# Changing an antibody Fv against a bacterial enamine/imine deaminase

The target, enamine/imine deaminase (residues unprefixed): MEFDRELISNGNPMEAVVGFSRAVRVGPFIAVGGTAPVGADGKTVGVGDVAAQTRQCIEIIKAALEQAGSGLHDVVRTRIILTDINNWKAAIDVRKDYFRDVRPVDTIMAIDRFVNPEWLIEIEADAVIADWAG

The starting Fv (heavy chain H: and light chain L:, each numbered sequentially): VH: DVQLQESGPSLVKPSQTLSLTCSVTGDTSKIGVLSWIRKFPGNRLEYMGFVMYDGFTLYNPSLKSRISITRDTSKNQYYLDLNSVTTEDTATYYCANYKGEYWGQGTLVTVSA VL: DIVLTQSPATLSVTPGNSVSLSCRASQSVNKSLHWYQQKSHESPRLLIKYATKSVSGIPSRFSGSGSGTDFTLSINSVETEDFGMYFCQQSNFLPPTFGGGTKLEIK

The predicted pose of the binder on its target:
């Protein structure tokens, strides 16, 4: 069986420069890349506010999934990456608003820093389209 | 709502530098990557290059020794410089966001002795 | 550079009829193929992004299909305001490139 492959873009020219996509769908499977809390102008949304940044990350993930013909309801895995582990509860509270009924598996961890020091969080997600018709 | 408008000279002599400005008004947060595109006589479009919100630039290789795209974020202005022009550079010049959602009205630049 | 070949060069149609415009890429551009309309003395207007995705404010009679190397813009029930030039553009490879255009004119 051979699944089709679709590259999902959000219009970031660095996708072509570096060789990455907003998301990649292969058949029913969708991988959504590490997602920083940025606006359309590349500026950080919610500087100093981890809850606002978490919401922005999930909204970007949601948009990418919708472009792939899916939605948050198909998410099977999230990974929450923080710069301060003490923010885990604030991030999880926002995540709960989006995923309470979907209940994807999760990893939450902290790292030293992101390339932009204003980013308190990045999120990545995997999804599987449950009613995939081929 | 965001608007883009090109400005600059309409006539440039061969060997000179063509310099244009793209002014952005309205909701400037809608513009993260600014592109320059030109349309030659005969309806051929050429992508010239872009500048990103962090200052990263990329130029069409056919122009890279002659082109410079810069910006002044305090003025919400973007600039195109094309050095050593010839009559082959006669075109209508547009600025647009990279996604192609917003375009300026275009400005015709004629290169003629 | 990726060459986009548009056909036909000119397409004559009676208003009310439907048409299809072709764009063929010299190698696969996945779905990173976009369609623009440009009327006389106007700037290009984005009609379809990523081969098939609608653009806010564009009439539903415009639709796109295709992936890889072969792409189609369809206009159902052409209206008089639709006459003008149509261009495809790819963004999968740098530099982005445009097709040579199709002129849609009244029959």
């Amino acid at each position: 069986m051979e699944f089709d492959r679709e590259l999902i873009s959000n219009g970031n020219p660095m996708e072509a420069v570096v060789g990455f996509s907003r998301a990649v769908r292969v058949g029913p499977f969708i991988a959504v890349g590490g997602t920083a809390p940025v606006g359309a102008d590349g500026k950080t949304v919610g500087v100093g506010d981890v809850a606002a940044q978490t919401r922005q990350c999930i909204e970007i993930i949601k948009a990418a999934l919708e472009q792939a013909g899916s939605g948050l309801h198909d998410v099977v895995r999230t990974r929450i990456i923080l710069t301060d582990i003490n923010n885990w509860k604030a991030a999880i509270d926002v995540r709960k608003d989006y995923f309470r009924d979907v209940r994807p598996v999760d990893t939450i961890m902290a790292i030293d820093r992101f390339v932009n020091p204003e980013w308190l969080i990045e999120i990545e997600a995997d999804a599987v389209i449950a009613d995939w018709a081929g | 709502d965001v608007q883009l408008q090109e400005s600059g000279p309409s006539l440039v002599k061969p060997s000179q530098t063509l310099s244009l400005t793209c002014s952005v008004t309205g909701d400037t947060s809608k513009i993260g990557v600014l592109s320059w595109i030109r349309k030659f006589p005969g309806n051929r479009l050429e992508y010239m290059g872009f500048v990103m919100y962090d200052g990263f630039t990329l130029y069409n290789p056919s122009l890279k020794s002659r082109i410079s795209i810069t910006r002044d974020t305090s003025k919400n202005q973007y600039y195109l410089d094309l050095n050593s022009v010839t009559t082959e550079d006669t075109a209508t010049y547009y600025c647009a966001n990279y996604k192609g959602e917003y375009w300026g009205q275009g400005t015709l630049v004629t290169v003629s002795a | 550079d990726i060459v986009l070949t548009q056909s036909p060069a000119t397409l004559s149609v009676t208003p009310g009829n439907s048409v299809s415009l072709s764009c063929r890429a010299s190698q696969s551009v996945n779905k990173s193929l976009h369609w623009y309309q440009q009327k006389s003395h106007e700037s290009p207007r984005l009609l379809i992004k990523y081969a098939t995705k609608s653009v806010s404010g564009i009439p539903s009679r415009f639709s796109g299909s295709g992936s890889g190397t072969d792409f189609t813009l369809s206009i159902n029930s052409v209206e008089t305001e639709d006459f003008g030039m149509y261009f495809c553009q790819q963004s999968n490879f740098l530099p982005p490139t445009f097709g040579g255009g199709t002129k849609l004119e009244i029959k």

All structures and binding effects here are model predictions, not experimental findings.

## Trial 1

With S to N at position H:29 and Y to L at position H:53, predicted binding drops. In CDR-H1, H:N29 trades a backbone hydrogen bond with D41 for a bond to K43. In CDR-H2, H:Y53 rests against the loop residues D41 and G42, which the shorter leucine seems unable to reach. Bonds from H:K99 to N10 and L:K53 to Q67 also disappear.

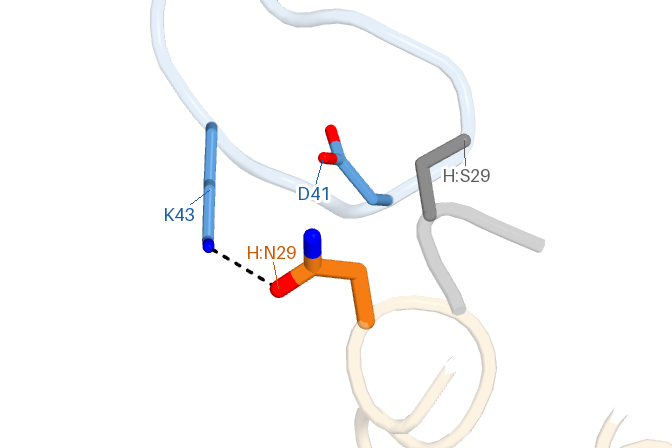
S to N at position H:29 near D41 and K43, with the old side chain gray, the new one orange and target residues blue. Only one of the repeated predictions is pictured each time, with dashes for its possible hydrogen bonds; the description keeps to bonds found in a majority of the models.

## Trial 2

The variant with I to D at position H:31 and M to I at position H:52 trails the parent in predicted binding. H:D31 loses a faint contact with D41, possibly through charge repulsion. Flexible H:M52 spans the helix residues P13 and M14, whereas branched isoleucine reaches only M14. H:Y53 also leaves D41, and the bonds to N10 and Q67 are lost.

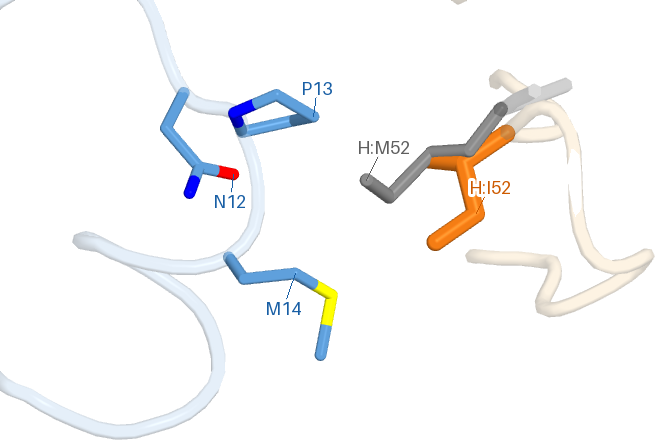
M to I at position H:52, with N12, P13 and M14.

## Trial 3

Incorporating Y to H at position H:53 and F to H at position H:56 is expected to reduce affinity. H:H53 only grazes D41, and H:H56 abandons M14 and V17. Smaller, more polar histidine is probably a poor substitute for phenylalanine on that hydrophobic helix face.

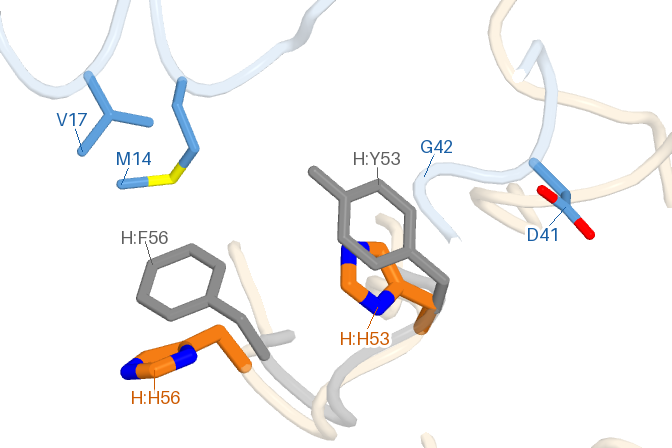
Histidines at H:53 and H:56, with M14, V17, D41 and G42.

## Trial 4

With G to A at position H:32 and F to Y at position H:50, modelled binding falls sharply. In the parent, H:G32 lies near A40 and D41, while H:F50 sits against P13. The variant cannot be placed reliably on the target, so crowding by the added methyl or hydroxyl is only a guess.

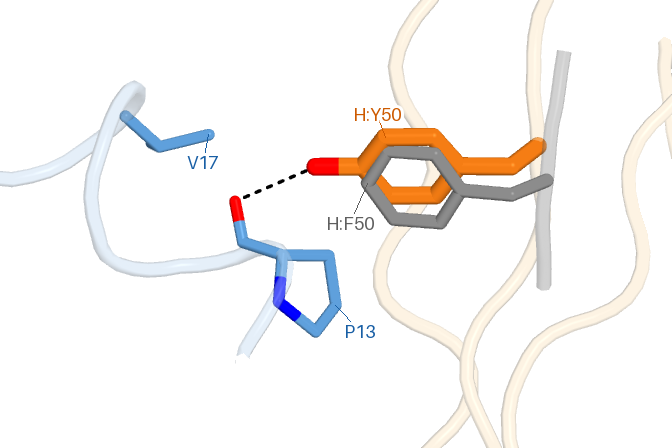
F to Y at position H:50, with P13 and V17.

## Trial 5

The variant with K to Q at position H:99 and N to M at position L:92 surpasses the parent in predicted binding. In CDR-H3, neutral H:Q99 bonds to the backbone of G11, where lysine bonded to that of N10. In CDR-L3, L:N92 only skimmed A16, but L:M92 lies against the strand residue L7, a natural hydrophobic partner. L:N30 also gains backbone bonds to R5 and L7. Either change could be responsible, and both enter the new parent.

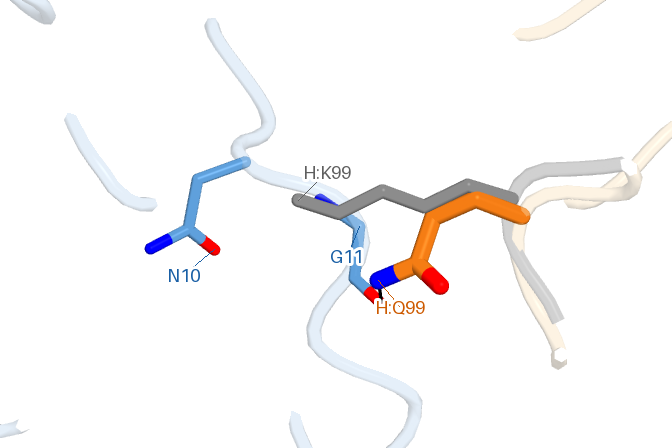
K to Q at position H:99, with N10 and G11.

## Trial 6

Incorporating V to T at position H:33 and P to V at position L:96 is predicted to boost affinity. Threonine, shaped much like valine, keeps the contact with P13. Neither residue at L:96 holds a target contact, and H:Y53 slips off D41, so the contacts leave the gain unexplained. Both changes carry forward.

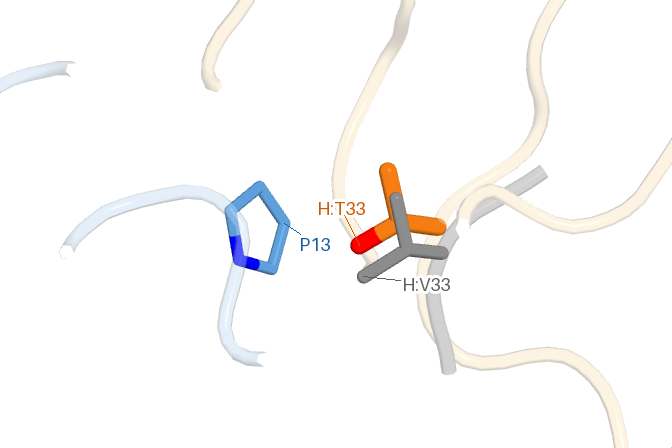
V to T at position H:33, with P13.

## Trial 7

With L to Y at position H:58 and F to Y at position L:93, predicted binding holds about steady. H:L58 only brushes V17, and neither tyrosine settles against the target, so little is gained or lost at the interface. The parent stays.

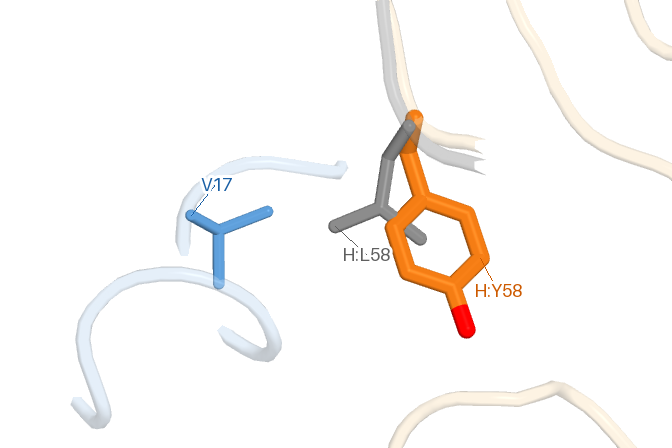
L to Y at position H:58, with V17.

## Trial 8

The variant with S to R at position H:29 and N to L at position L:30 falls far behind the parent in modelled binding. H:R29 turns a weak contact with D41 into packing and a backbone bond. In CDR-L1, L:L30 still touches L7 but lacks asparagine's amide, and the bonds to the R5 and L7 backbone vanish. That loss is the likelier cause.

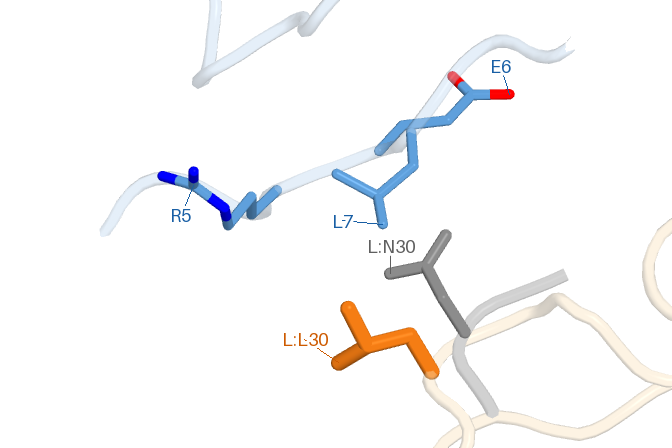
N to L at position L:30, with R5, E6 and L7.

## Trial 9

Incorporating S to L at position H:29 and Q to Y at position H:99 is expected to reduce affinity greatly. H:L29 merely skims D41 and K43, while H:Y99 keeps the G11 backbone bond and leans on that residue. These contacts do not account for the drop.

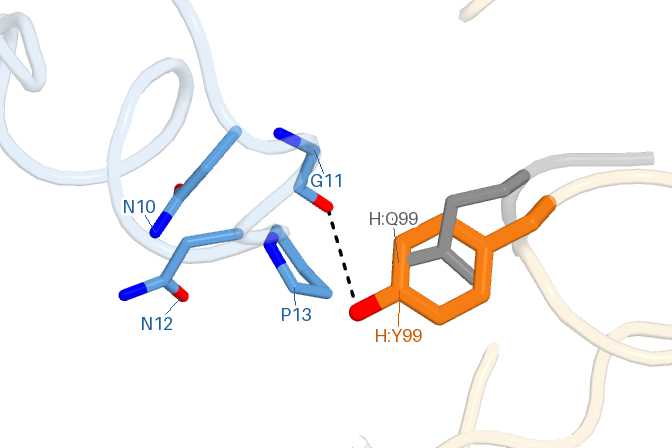
Q to Y at position H:99, with N10, G11, N12 and P13.

## Trial 10

With L to V at position H:34 and L to Y at position H:58, predicted binding rises. Neither new residue has a lasting target contact, and the light touch of H:L58 on V17 goes. The same tyrosine accompanied a neutral result in trial 7, hinting that H:V34 helps indirectly, perhaps by adjusting CDR-H1, though it is never tested alone. Both changes join the parent.

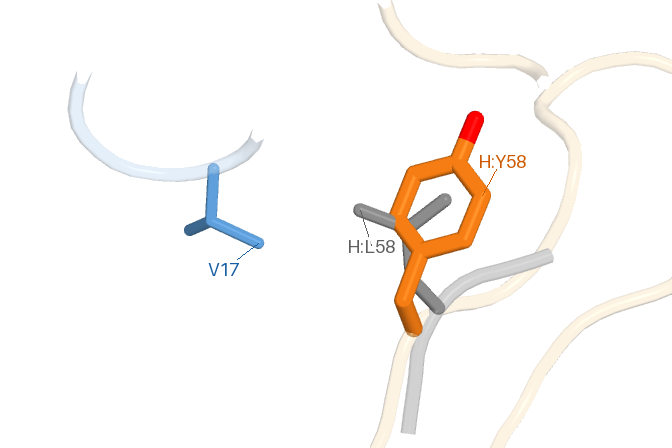
L to Y at position H:58, with V17.

## Trial 11

The variant with F to I at position H:56 and Y to L at position H:98 trails the parent badly in predicted binding. H:I56 loses V17 and hardly reaches M14. H:L98 still meets P13, but H:Q99 no longer nestles against G11 and L:Y50 loses its bond there. Although H:Y53 picks up K43, the flat rings appear to fit the helix better than branched side chains.

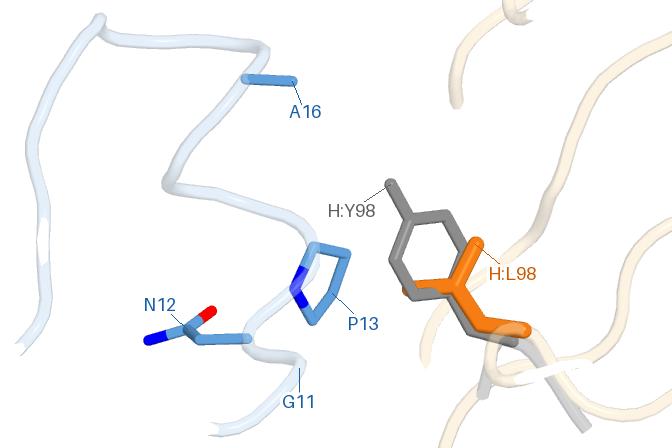
Y to L at position H:98, with G11, N12, P13 and A16.

## Trial 12

Incorporating Y to E at position H:98 and L to S at position L:94 is predicted to weaken binding severely. H:E98 puts a charge against nonpolar P13, and small L:S94 retains little of leucine's hold on A16 and V17. H:F50 and H:Y58 replace H:F56 on V17, while bonds to G11 and R5 break, suggesting a wider disturbance.

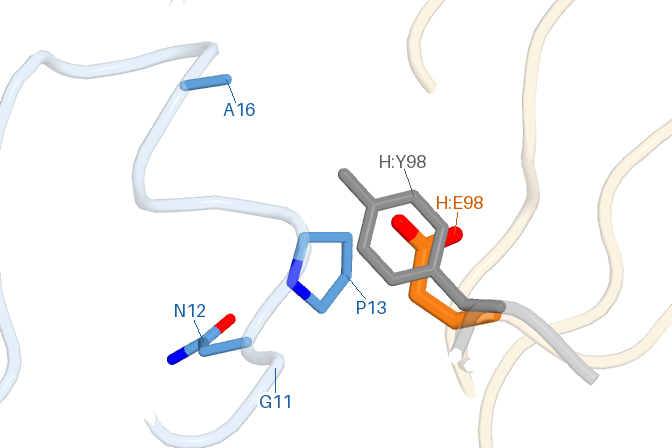
Y to E at position H:98, with G11, N12, P13 and A16.

## Trial 13

With T to I at position H:33 and Y to R at position H:53, modelled binding drops steeply. In this parent, H:Y53 rests on G42 and bonds to its backbone. Arginine gives that up and brings a positive charge near K43, probably causing repulsion. H:I33 keeps the P13 contact, but H:M52 loses its own, perhaps crowded out.

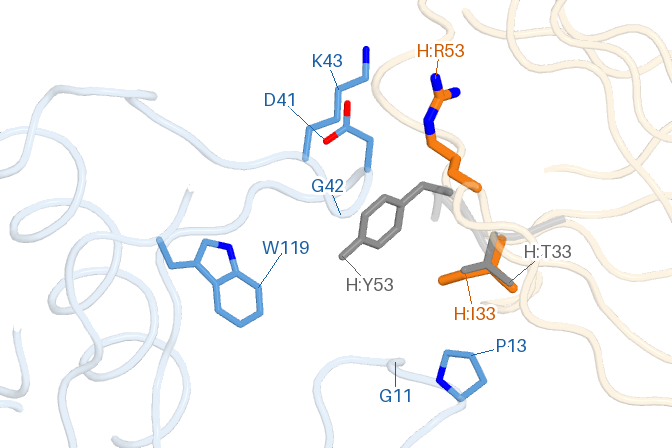
Arginine at H:53 and isoleucine at H:33, with G11, P13, D41, G42, K43 and W119.

## Trial 14

The variant with F to L at position H:50 and L to E at position L:94 trails the parent in predicted binding. Both keep their partners, and H:Y98 takes over packing against G11 from H:Q99. However, leucine offers P13 no aromatic face, and glutamate sets a carboxylate beside A16 and V17, where shedding water is likely costly.

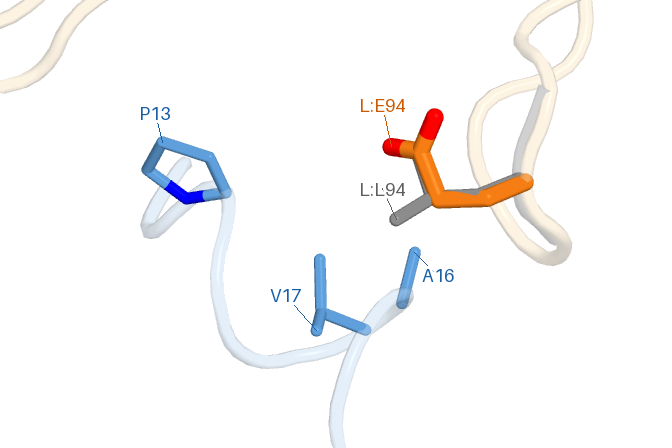
L to E at position L:94, with P13, A16 and V17.

## Trial 15

Incorporating T to W at position H:33 and Y to I at position H:98 is expected to cut affinity sharply. Both still touch P13, but H:Q99 loses its bond and packing with G11. Tryptophan's bulk or the missing tyrosine ring may shift CDR-H3, since every H:98 replacement tried coincides with lost G11 contacts.

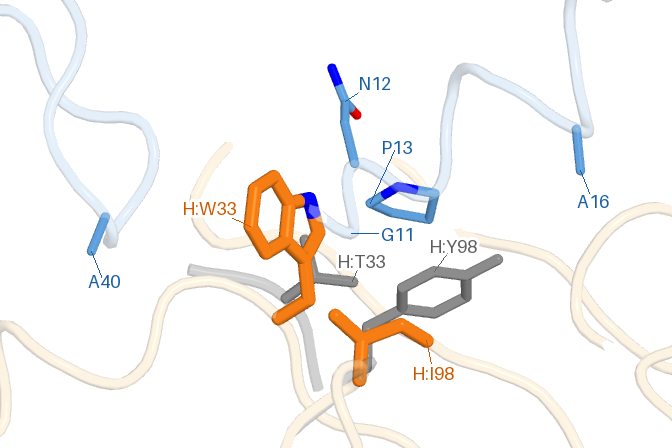
Tryptophan at H:33 and isoleucine at H:98, with G11, N12, P13, A16 and A40.

## Trial 16

With M to R at position H:52 and Y to R at position H:53, predicted binding falls heavily. H:R52 still spans P13 and M14, but brings charge to a nonpolar patch. H:R53 again forfeits the G42 bond and sits beside K43, consistent with the repulsion suspected in trial 13.

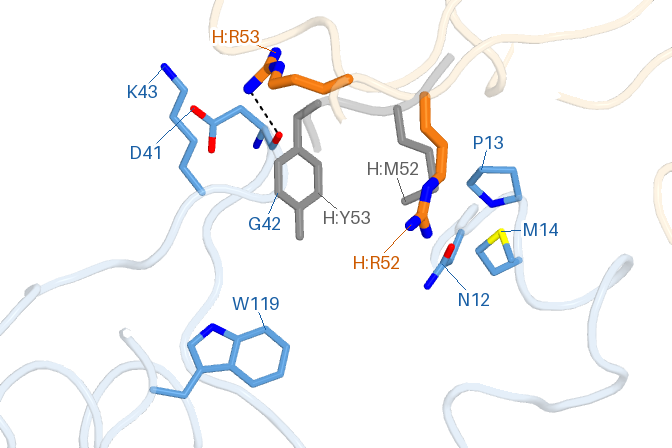
Arginines at H:52 and H:53, with N12, P13, M14, D41, G42, K43 and W119.

## What this target wants

The best design, from trial 10, carries H:T33, H:V34, H:Y58, H:Q99, L:M92 and L:V96. Its interface is modelled with confidence, and it is predicted to bind far better than the start.

Its sequence: VH: DVQLQESGPSLVKPSQTLSLTCSVTGDTSKIGTVSWIRKFPGNRLEYMGFVMYDGFTYYNPSLKSRISITRDTSKNQYYLDLNSVTTEDTATYYCANYQGEYWGQGTLVTVSA VL: DIVLTQSPATLSVTPGNSVSLSCRASQSVNKSLHWYQQKSHESPRLLIKYATKSVSGIPSRFSGSGSGTDFTLSINSVETEDFGMYFCQQSMFLPVTFGGGTKLEIK

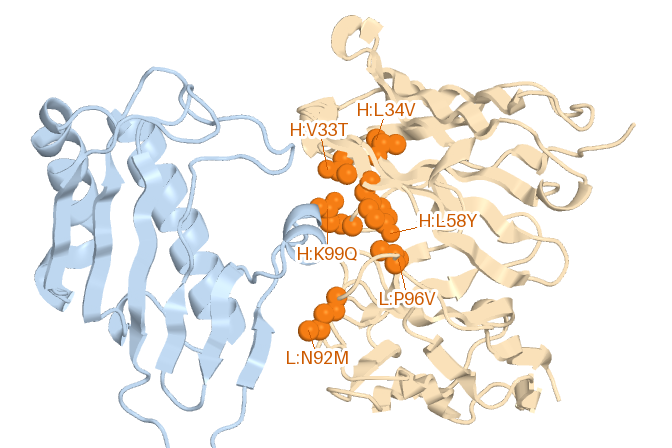
The final complex, with the target pale blue, the binder pale orange and the changed side chains as orange spheres.

Because changes come in pairs, individual preferences are inferences. The predictions favor a largely hydrophobic cover for the target helix: aromatic H:F50 and H:Y98 with compact H:T33 around P13, flexible H:M52 across P13 and M14, H:F56 over M14 and V17, and aliphatic L:L94 against A16 and V17.

Around that core, they favor neutral side chains that bond to target backbone: H:Q99 and L:Y50 at G11, H:Y53 at G42, and L:N30 at R5 and L7. L:Y50 also bonds to S9, L:M92 adds hydrophobic contact with L7, and H:S29 meets D41 backbone to backbone.

The predictions argue against charge on the helix face, arginine at H:53 beside K43, extra bulk at H:33, loss of the L:N30 amide, and replacing the rings at H:50, H:53, H:56 or H:98.